Mutating a minibinder against a Gordonia immunity protein

The target was an Immunity protein 63 domain-containing protein from Gordonia.

Target sequence: MTVVDGGLDESMKSRIVELGRRMGAIDEDLPELSHLRDDGVPSCWQKHGVWHLTVRERANIVSDRQTTSADEFLFFVAESIAERMSRRLHPPGTPDFRRVSWQAQFDILRTINPAWADTWLRQTRSQLVDAGVDDDVIALLPTG

Starting binder sequence: MDKEIIKKLKKLFKFKIEKYGDVRPVVELYKKALYDMDNSDDKEEVYKFYRDIIYNYLDKYNKR

A model of the two together, with the target as the first chain:
Amino acid sequence: MTVVDGGLDESMKSRIVELGRRMGAIDEDLPELSHLRDDGVPSCWQKHGVWHLTVRERANIVSDRQTTSADEFLFFVAESIAERMSRRLHPPGTPDFRRVSWQAQFDILRTINPAWADTWLRQTRSQLVDAGVDDDVIALLPTG
Amino acid sequence: MDKEIIKKLKKLFKFKIEKYGDVRPVVELYKKALYDMDNSDDKEEVYKFYRDIIYNYLDKYNKR
């Protein structure tokens, strides 16, 4: 194994648990804080001063967001929690799923940190445009 | 370059992004898939590889 499975320091663990509490998350909305999972649940870990939020599924890395900034890492974690909360509240198959689930993500983030909500919205819109998603789907994102 | 395979990849990911929940991880996976597609001699294997990952990842929503 060439990847160091570094434990998350206790200070960051505590901040993530408290962040989840402030957001109204339940345990299933939180990322894994103890080890790198392989079942699609996001995992938090660190190595050589870099924080990682990693989604791995059946040995494949779906996503690996990295930063050296604690504040930015907490933002990554908040986004993940809000997304999982919104999906639990408005699961796929719900009428108007995309609009209502995205609005829920935005509202959850805005309650915690309005700047985080604005950044999430801007970055998400940009990513959808870059991916070539249809304009009528992009228009379902919150307006602000 | 196999334009049809790249078109299939884009169509698959656009559909998944539009209809299923986890936009951020799926978009990140899509970017990796496009990068690998540009850098691979075997574009069909890249397509199959990422198709299988995205199907496995998103199947959870049908089971939760």
């Amino acid at each position: 194994m060439t990847v160091v499975d570094g434990g998350l320091d206790e200070s960051m663990k505590s901040r993530i648990v408290e962040l989840g509490r402030r957001m109204g998350a339940i345990d299933e909305d939180l990322p894994e804080l103890s080890h790198l999972r392989d079942d699609g649940v996001p995992s938090c870990w660190q190595k050589h001063g870099v924080w990682h939020l990693t989604v791995r599924e059946r040995a494949n890395i779906v996503s690996d967001r990295q930063t050296t900034s604690a504040d930015e890492f907490l933002f990554f974690v908040a986004e993940s929690i809000a997304e999982r909360m919104s999906r639990r509240l408005h699961p796929p198959g719900t009428p108007d799923f995309r609009r209502v689930s995205w609005q829920a993500q935005f509202d959850i983030l805005r309650t915690i940190n309005p700047a985080w909500a604005d950044t999430w919205l801007r970055q998400t819109r940009s990513q959808l445009v870059d991916a070539g998603v249809d304009d009528d789907v992009i228009a379902l994102l919150p307006t602000g | 370059m196999d334009k049809e395979i790249i078109k299939k990849l884009k169509k698959l990911f656009k559909f998944k992004i539009e209809k299923y929940g986890d936009v951020r991880p799926v978009v990140e996976l899509y970017k990796k898939a496009l990068y690998d597609m540009d850098n691979s001699d075997d574009k069909e294997e890249v397509y199959k590889f990422y198709r299988d990952i995205i199907y496995n990842y998103l199947d959870k929503y049908n089971k939760r």

All structures and outcomes here were predicted by computer, and none was measured experimentally.

The first variant carried P25N in the binder's second helix, where proline had only grazed the target's V62, S63 and E83. For this variant, binding was expected to be stronger than the starting design's. The asparagine lay against target S63 and hydrogen bonded to it, although binder D22 lost its salt bridge to target R87. Removing a proline, which cannot donate a backbone hydrogen bond, may also have suited the helix. P25N was kept.

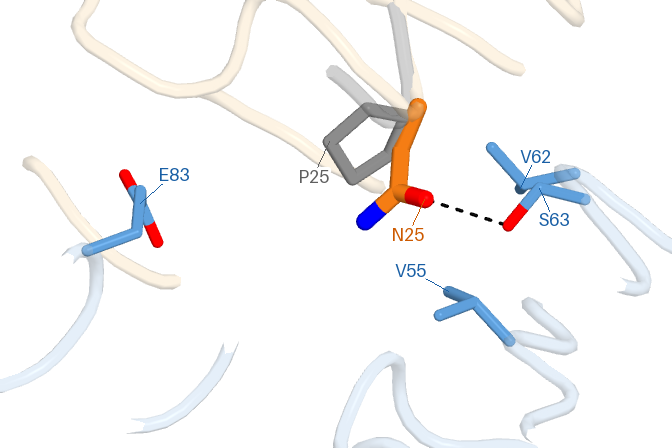
P25N near target V62, S63 and E83, with the old side chain gray, the new one orange and target residues blue. The close-ups each come from a single predicted structure, whose polar contacts are dashed; only those that persist from model to model count as bonds in the text.

Next came D22G+N62F+R64N. In the binder, loop residue D22 had rested against the like-charged target E83, N62 had brushed target R87 and P92, and terminal R64 had no steady partner. Edited this way, the binder was predicted to bind less strongly than the best design so far. F62 reached target P92, but G22 nearly lost touch with target E83. Glycine may have loosened the loop, though its effect was not isolated.

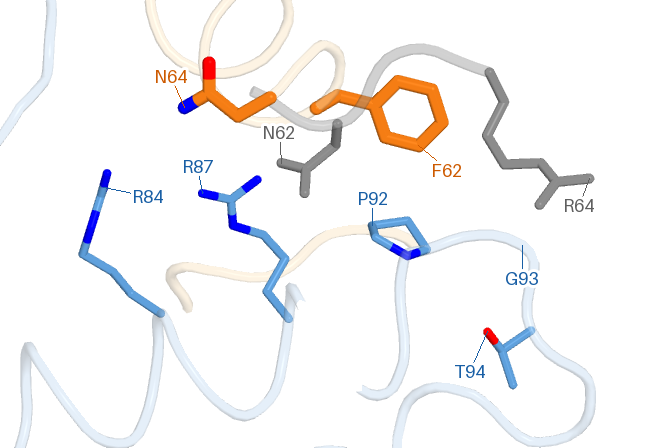
N62F and R64N near target R84, R87 and P92.

V23N+N62F+R64N combined the same tail mutations with one in the second helix, where V23 had nestled against target W102 and L128. This variant bound far worse in the prediction and could not be placed reliably on the target. A polar amide beside these hydrophobic residues was a plausible cause.

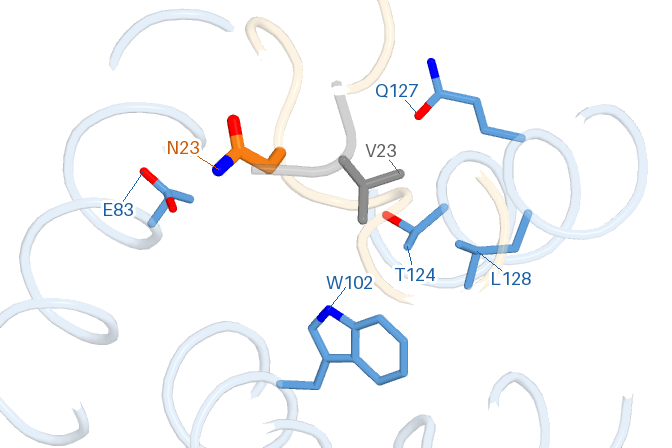
V23N laid onto the earlier design's pose, near target W102, T124 and L128.

In K19D+V23N+L29F, the valine changed along with K19, which had skimmed target P92, F97 and R98, and L29, which had leaned on target V62. Here the mutations sharply lowered predicted binding. Again no dependable arrangement emerged, and suspicion fell on the shared V23N.

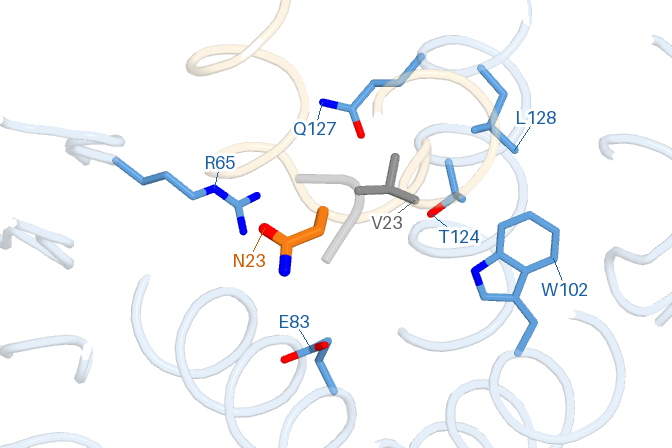
V23N superimposed on the earlier design's pose, beside target E83, W102 and L128.

K19L changed only that lightly engaged lysine at the end of the first helix. The change left predicted affinity about the same. L19 hydrogen bonded to target R98 through its backbone, which suggested that the side chain itself contributed little. The binder retained K19.

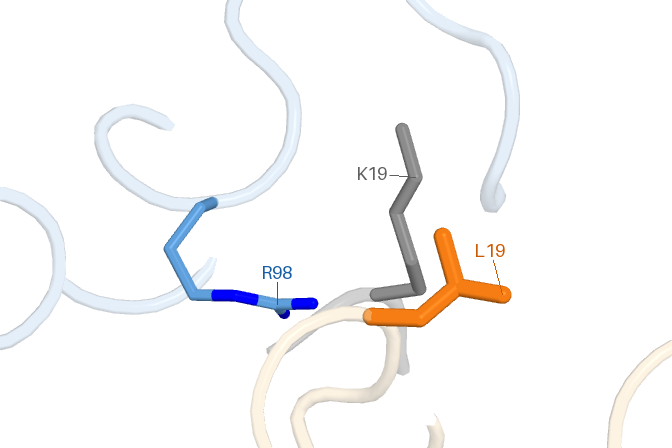
K19L beside target R98.

F49I+I53W+R64Y altered the third helix and the tail. F49 had grazed target N60, I53 had sat against it, and R64 had been free. Binding was expected to be weaker than for the best design so far. W53 contacted target N60 and V62 and Y64 reached target E28, R84 and R88, but I49 had no partner and binder E18 lost contacts with target V133 and D134. The larger rings may have shifted the binder's seating.

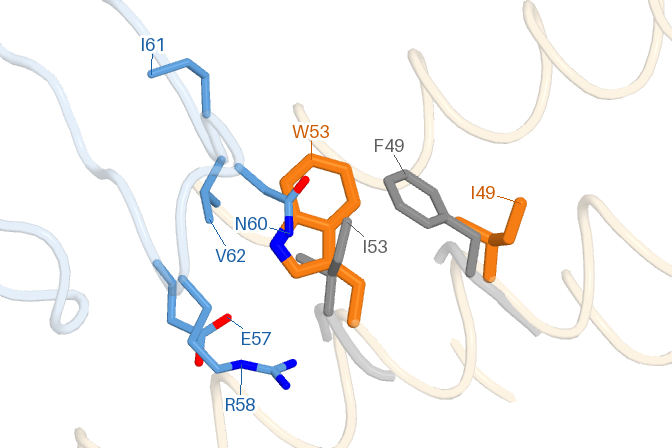
I53W and F49I near target E57, N60 and V62.

V23N was then made alone, replacing the valine that met target W102 and L128. With this single mutation, the binder was predicted to bind far less strongly, and its position on the target became uncertain. V23N was thus enough to account for both earlier variants containing it, probably because burying an amide there cost hydrogen bonds to water without replacing them.

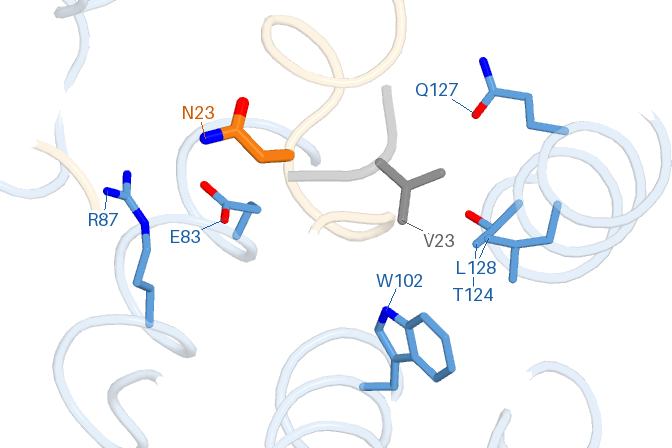
V23N overlaid on the earlier design's pose, among target W102, Q127 and L128.

E28D+I53L+N62F spanned the second and third helices. E28 had touched target S63, I53 had met target N60, and N62 had lain just within reach of target R87 and P92. This variant bound better in the prediction, and all three mutations were carried forward. The shorter D28 hydrogen bonded to target S63, L53 added contact with target E57, and the F62 ring settled against target R87 and P92. Any of these closer fits could have helped.

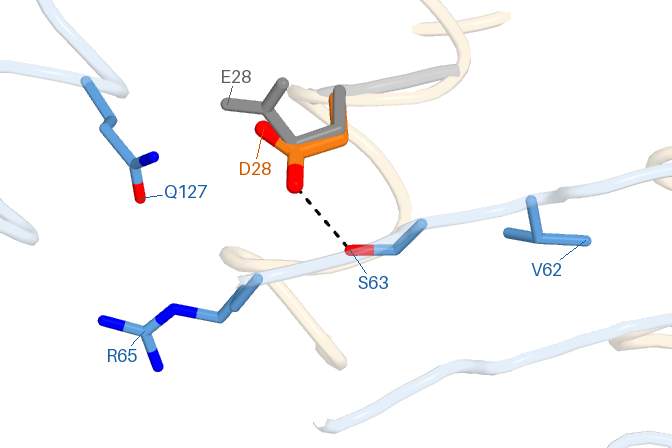
E28D near target V62, S63 and R65.

E18S+F49Q+K60Y replaced a glutamate resting on target V137, a phenylalanine now against target N60, and a lysine that formed a salt bridge with target E57. Together they greatly lowered predicted binding. S18 still touched target V137, but Q49 had no lasting contact, Y60 hardly reached the target, and binder K14 lost its salt bridge to target D134. Several losses may have added up.

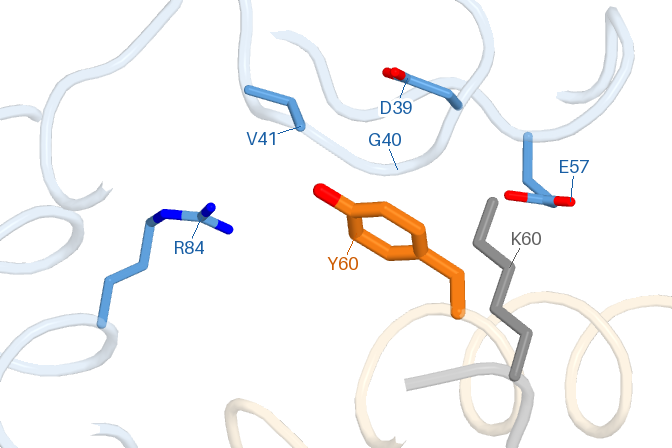
K60Y near target D39 and E57.

R24P replaced a second-helix arginine that had formed a salt bridge with target E79 and hydrogen bonds with target Q123, T124, Q127 and the W120 backbone. The change decreased predicted affinity by a wide margin. Proline merely brushed target Q127, and neighboring binder V23 came away from target W102. Losing the arginine's reach, charge and hydrogen bond donors was the likely reason.

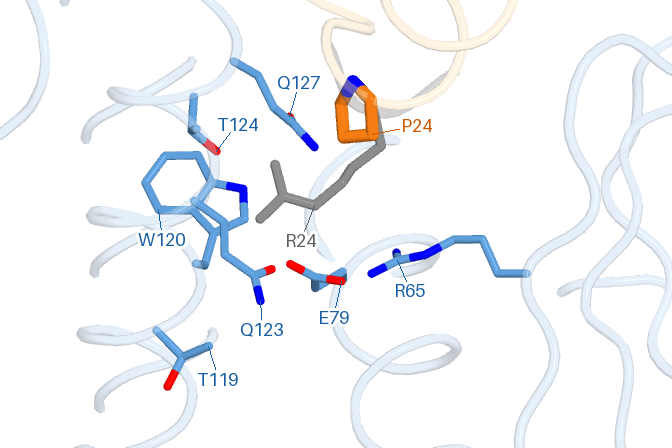
R24P near target E79, W120, Q123 and Q127.

V23M+R24I+N56D changed that arginine, the valine against target W102, T124 and L128, and N56, which had touched target E57 and hydrogen bonded to target R58. Binding was expected to be much weaker than for the best design so far, and no trustworthy complex emerged. Isoleucine could not supply the arginine's polar bonds, which may have sufficed, so methionine's own effect remained unknown.

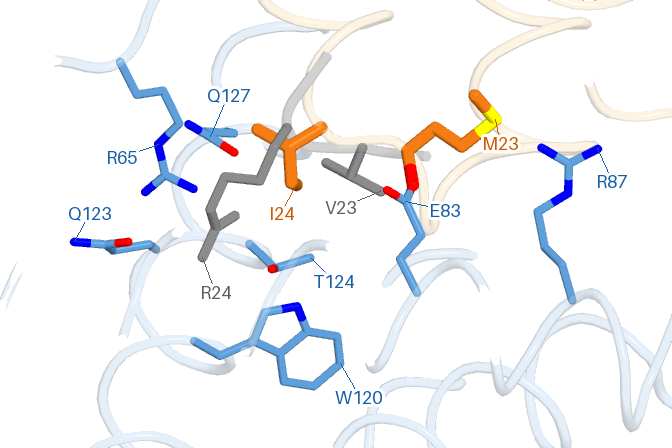
R24I and V23M near target W120, Q123, T124 and Q127.

In D22P+Y30V+F62N, the outgoing D22 had contacted target E83, Y30 target A131, and F62 target R87 and P92. So edited, the binder was predicted to bind less strongly. P22 stayed against target E83 and N62 hydrogen bonded to target R87, but V30 fell short of the target and binder R24 lost its bonds to target T124 and Q127. Removing the aromatic rings may have cost useful packing.

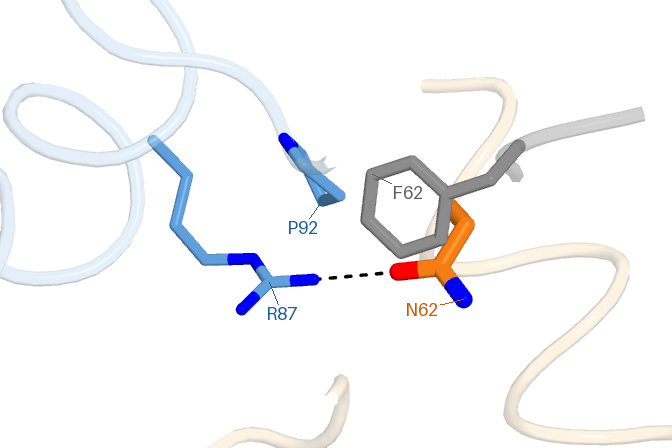
F62N beside target R87 and P92.

K14E+V23E+F49I reversed the charge of a lysine paired with target D134, put an acid in place of the valine by target W102 and L128, and shrank the residue on target N60. This variant bound far worse in the prediction, with no reliable placement. Charge repulsion at position 14 and a buried charge at position 23 were both plausible causes.

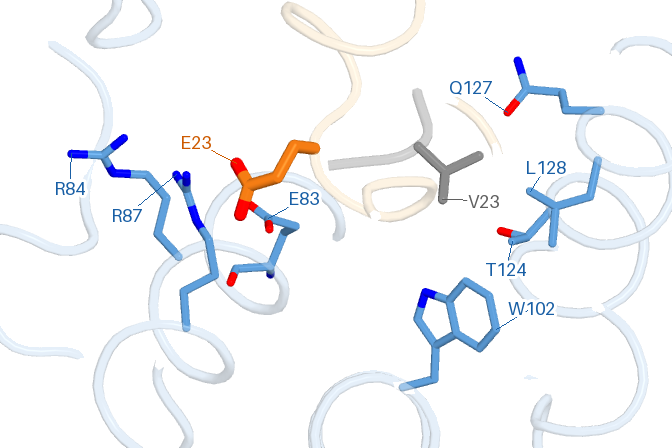
V23E laid onto the earlier design's pose, near target E83, W102 and L128.

K14N+G21A+Y57H changed the same lysine, a loop glycine close to target R98, and a third-helix tyrosine spread across target G40, V55, E57 and V62. Here predicted binding fell steeply. N14 made no salt bridge, A21 met target R87, and H57 kept only target G40. The smaller ring probably covered the target's valines poorly, though the other mutations could have shared the blame.

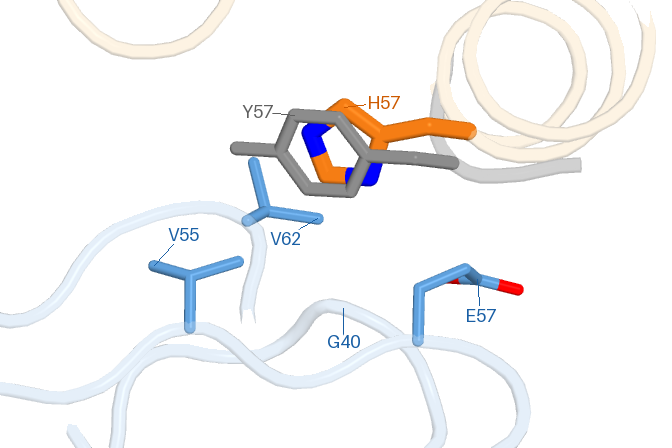
Y57H near target G40, V55, E57 and V62.

N56A trimmed the third-helix asparagine that had touched target E57 and hydrogen bonded to target R58. The change did not appreciably alter predicted affinity and was not adopted. Alanine still rested against both residues, so the hydrogen bond appeared dispensable.

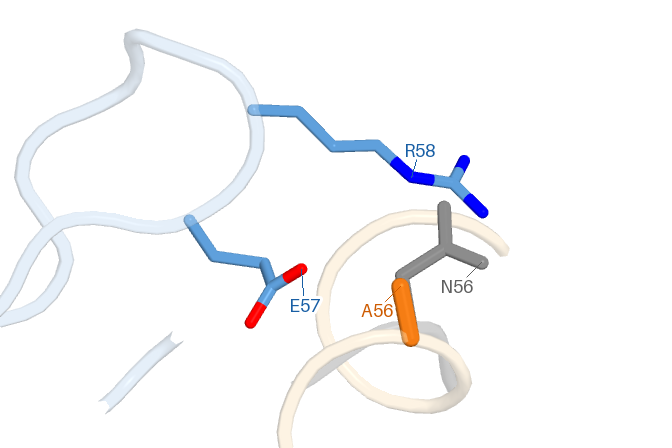
N56A beside target E57 and R58.

K48E+N56A+K60D joined that mutation to two charge reversals in the same helix. K48 had lacked a steady partner, while K60 had paired with target E57. Binding was expected to be stronger than for the best design so far, and all three were kept. E48 remained free, and D60 lay against target D39, close to the similarly charged target E57. These local contacts did not explain the gain. A small repositioning may have helped, since binder Y20 and Y61 gained hydrogen bonds to target R98 and E83, respectively.

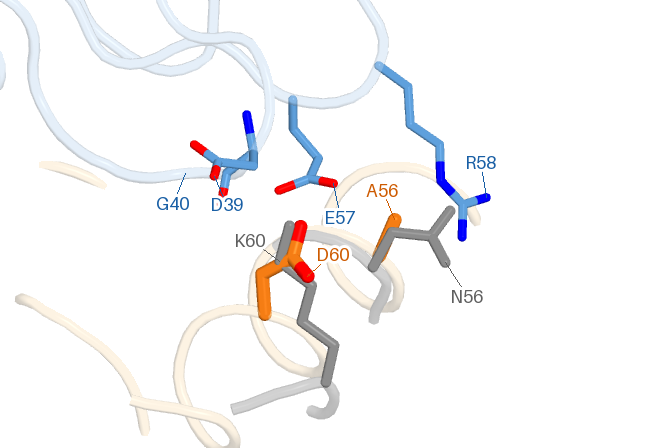
K60D and N56A near target D39, E57 and R58.

E18D shortened a first-helix glutamate that had lain across target V133 and V137 and hydrogen bonded to target R98 and the D134 backbone. With this mutation, the binder was predicted to bind much less strongly. Aspartate retained only the unfavorable closeness to the charge of target D134, and binder K14 left target G132 and V133. Glutamate's extra methylene apparently supplied both reach and packing.

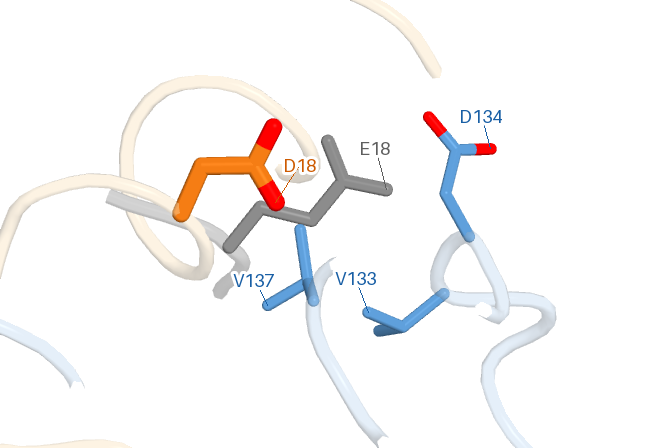
E18D near target V133, D134 and V137.

N25A removed the amide that now sat against target V55 and S63. This variant bound about the same in the prediction, and N25 stayed. Alanine only skimmed target V62 and S63, while binder R64 gained contacts with target R84 and R87. The earlier benefit of P25N may therefore have come mostly from removing proline.

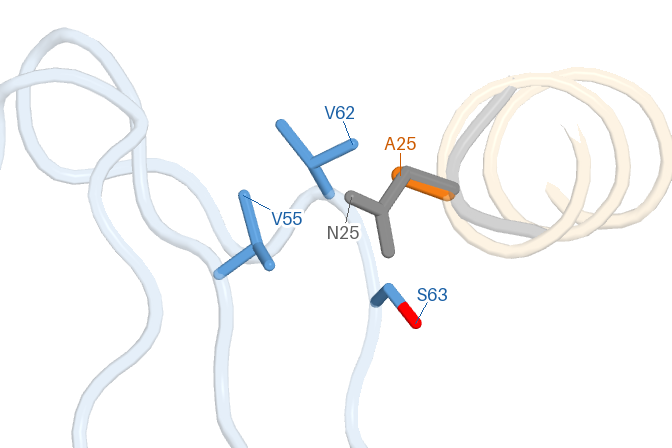
N25A near target V55, V62 and S63.

R24P+N25A+V27I combined that alanine with changes to the arginine paired with target E79 and to a valine resting on target Q127. Here the mutations lowered predicted binding severely. I27 still met target Q127, but P24 held no stable contact, and binder I17 and E18 lost backbone hydrogen bonds to target R98. Given the single mutations, R24P was the likeliest cause.

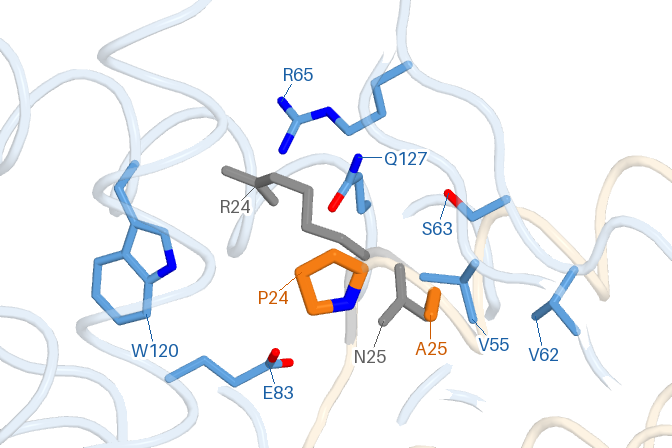
R24P and N25A near target S63, W120 and Q127.

The best design overall carried P25N+E28D+K48E+I53L+N56A+K60D+N62F. It was predicted to bind far better than the starting design, with a confidently modelled interface.

Final binder sequence: MDKEIIKKLKKLFKFKIEKYGDVRNVVDLYKKALYDMDNSDDKEEVYEFYRDLIYAYLDDYFKR

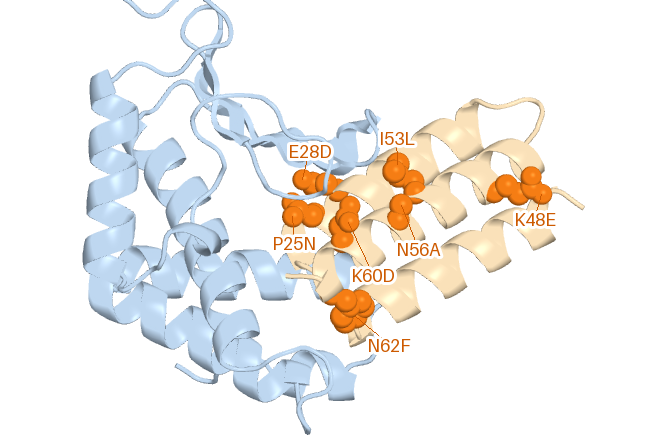
The whole final complex, with the target pale blue, the binder pale orange and side chains that differ from the start as orange spheres.

Against this target, the predictions most clearly favored a compact hydrophobic valine at binder position 23 against target W102 and L128, an arginine at 24 reaching target E79, Q123, T124 and Q127, and a glutamate at 18 long enough to cover target V133 and V137. Combined mutations gave less direct support for lysine at 14 opposite target D134, aspartate at 28 by target S63, leucine at 53, and aromatic rings at 30, 57 and 62 against target A131, V55 and P92, respectively. Binder positions 25 and 56 tolerated alanine and 19 tolerated leucine, while acids at 48 and 60 were favored only as part of a group.

The predictions argued against polar or charged residues at binder position 23, proline at 24 or 25, and a shorter side chain at 18, even one of the same charge.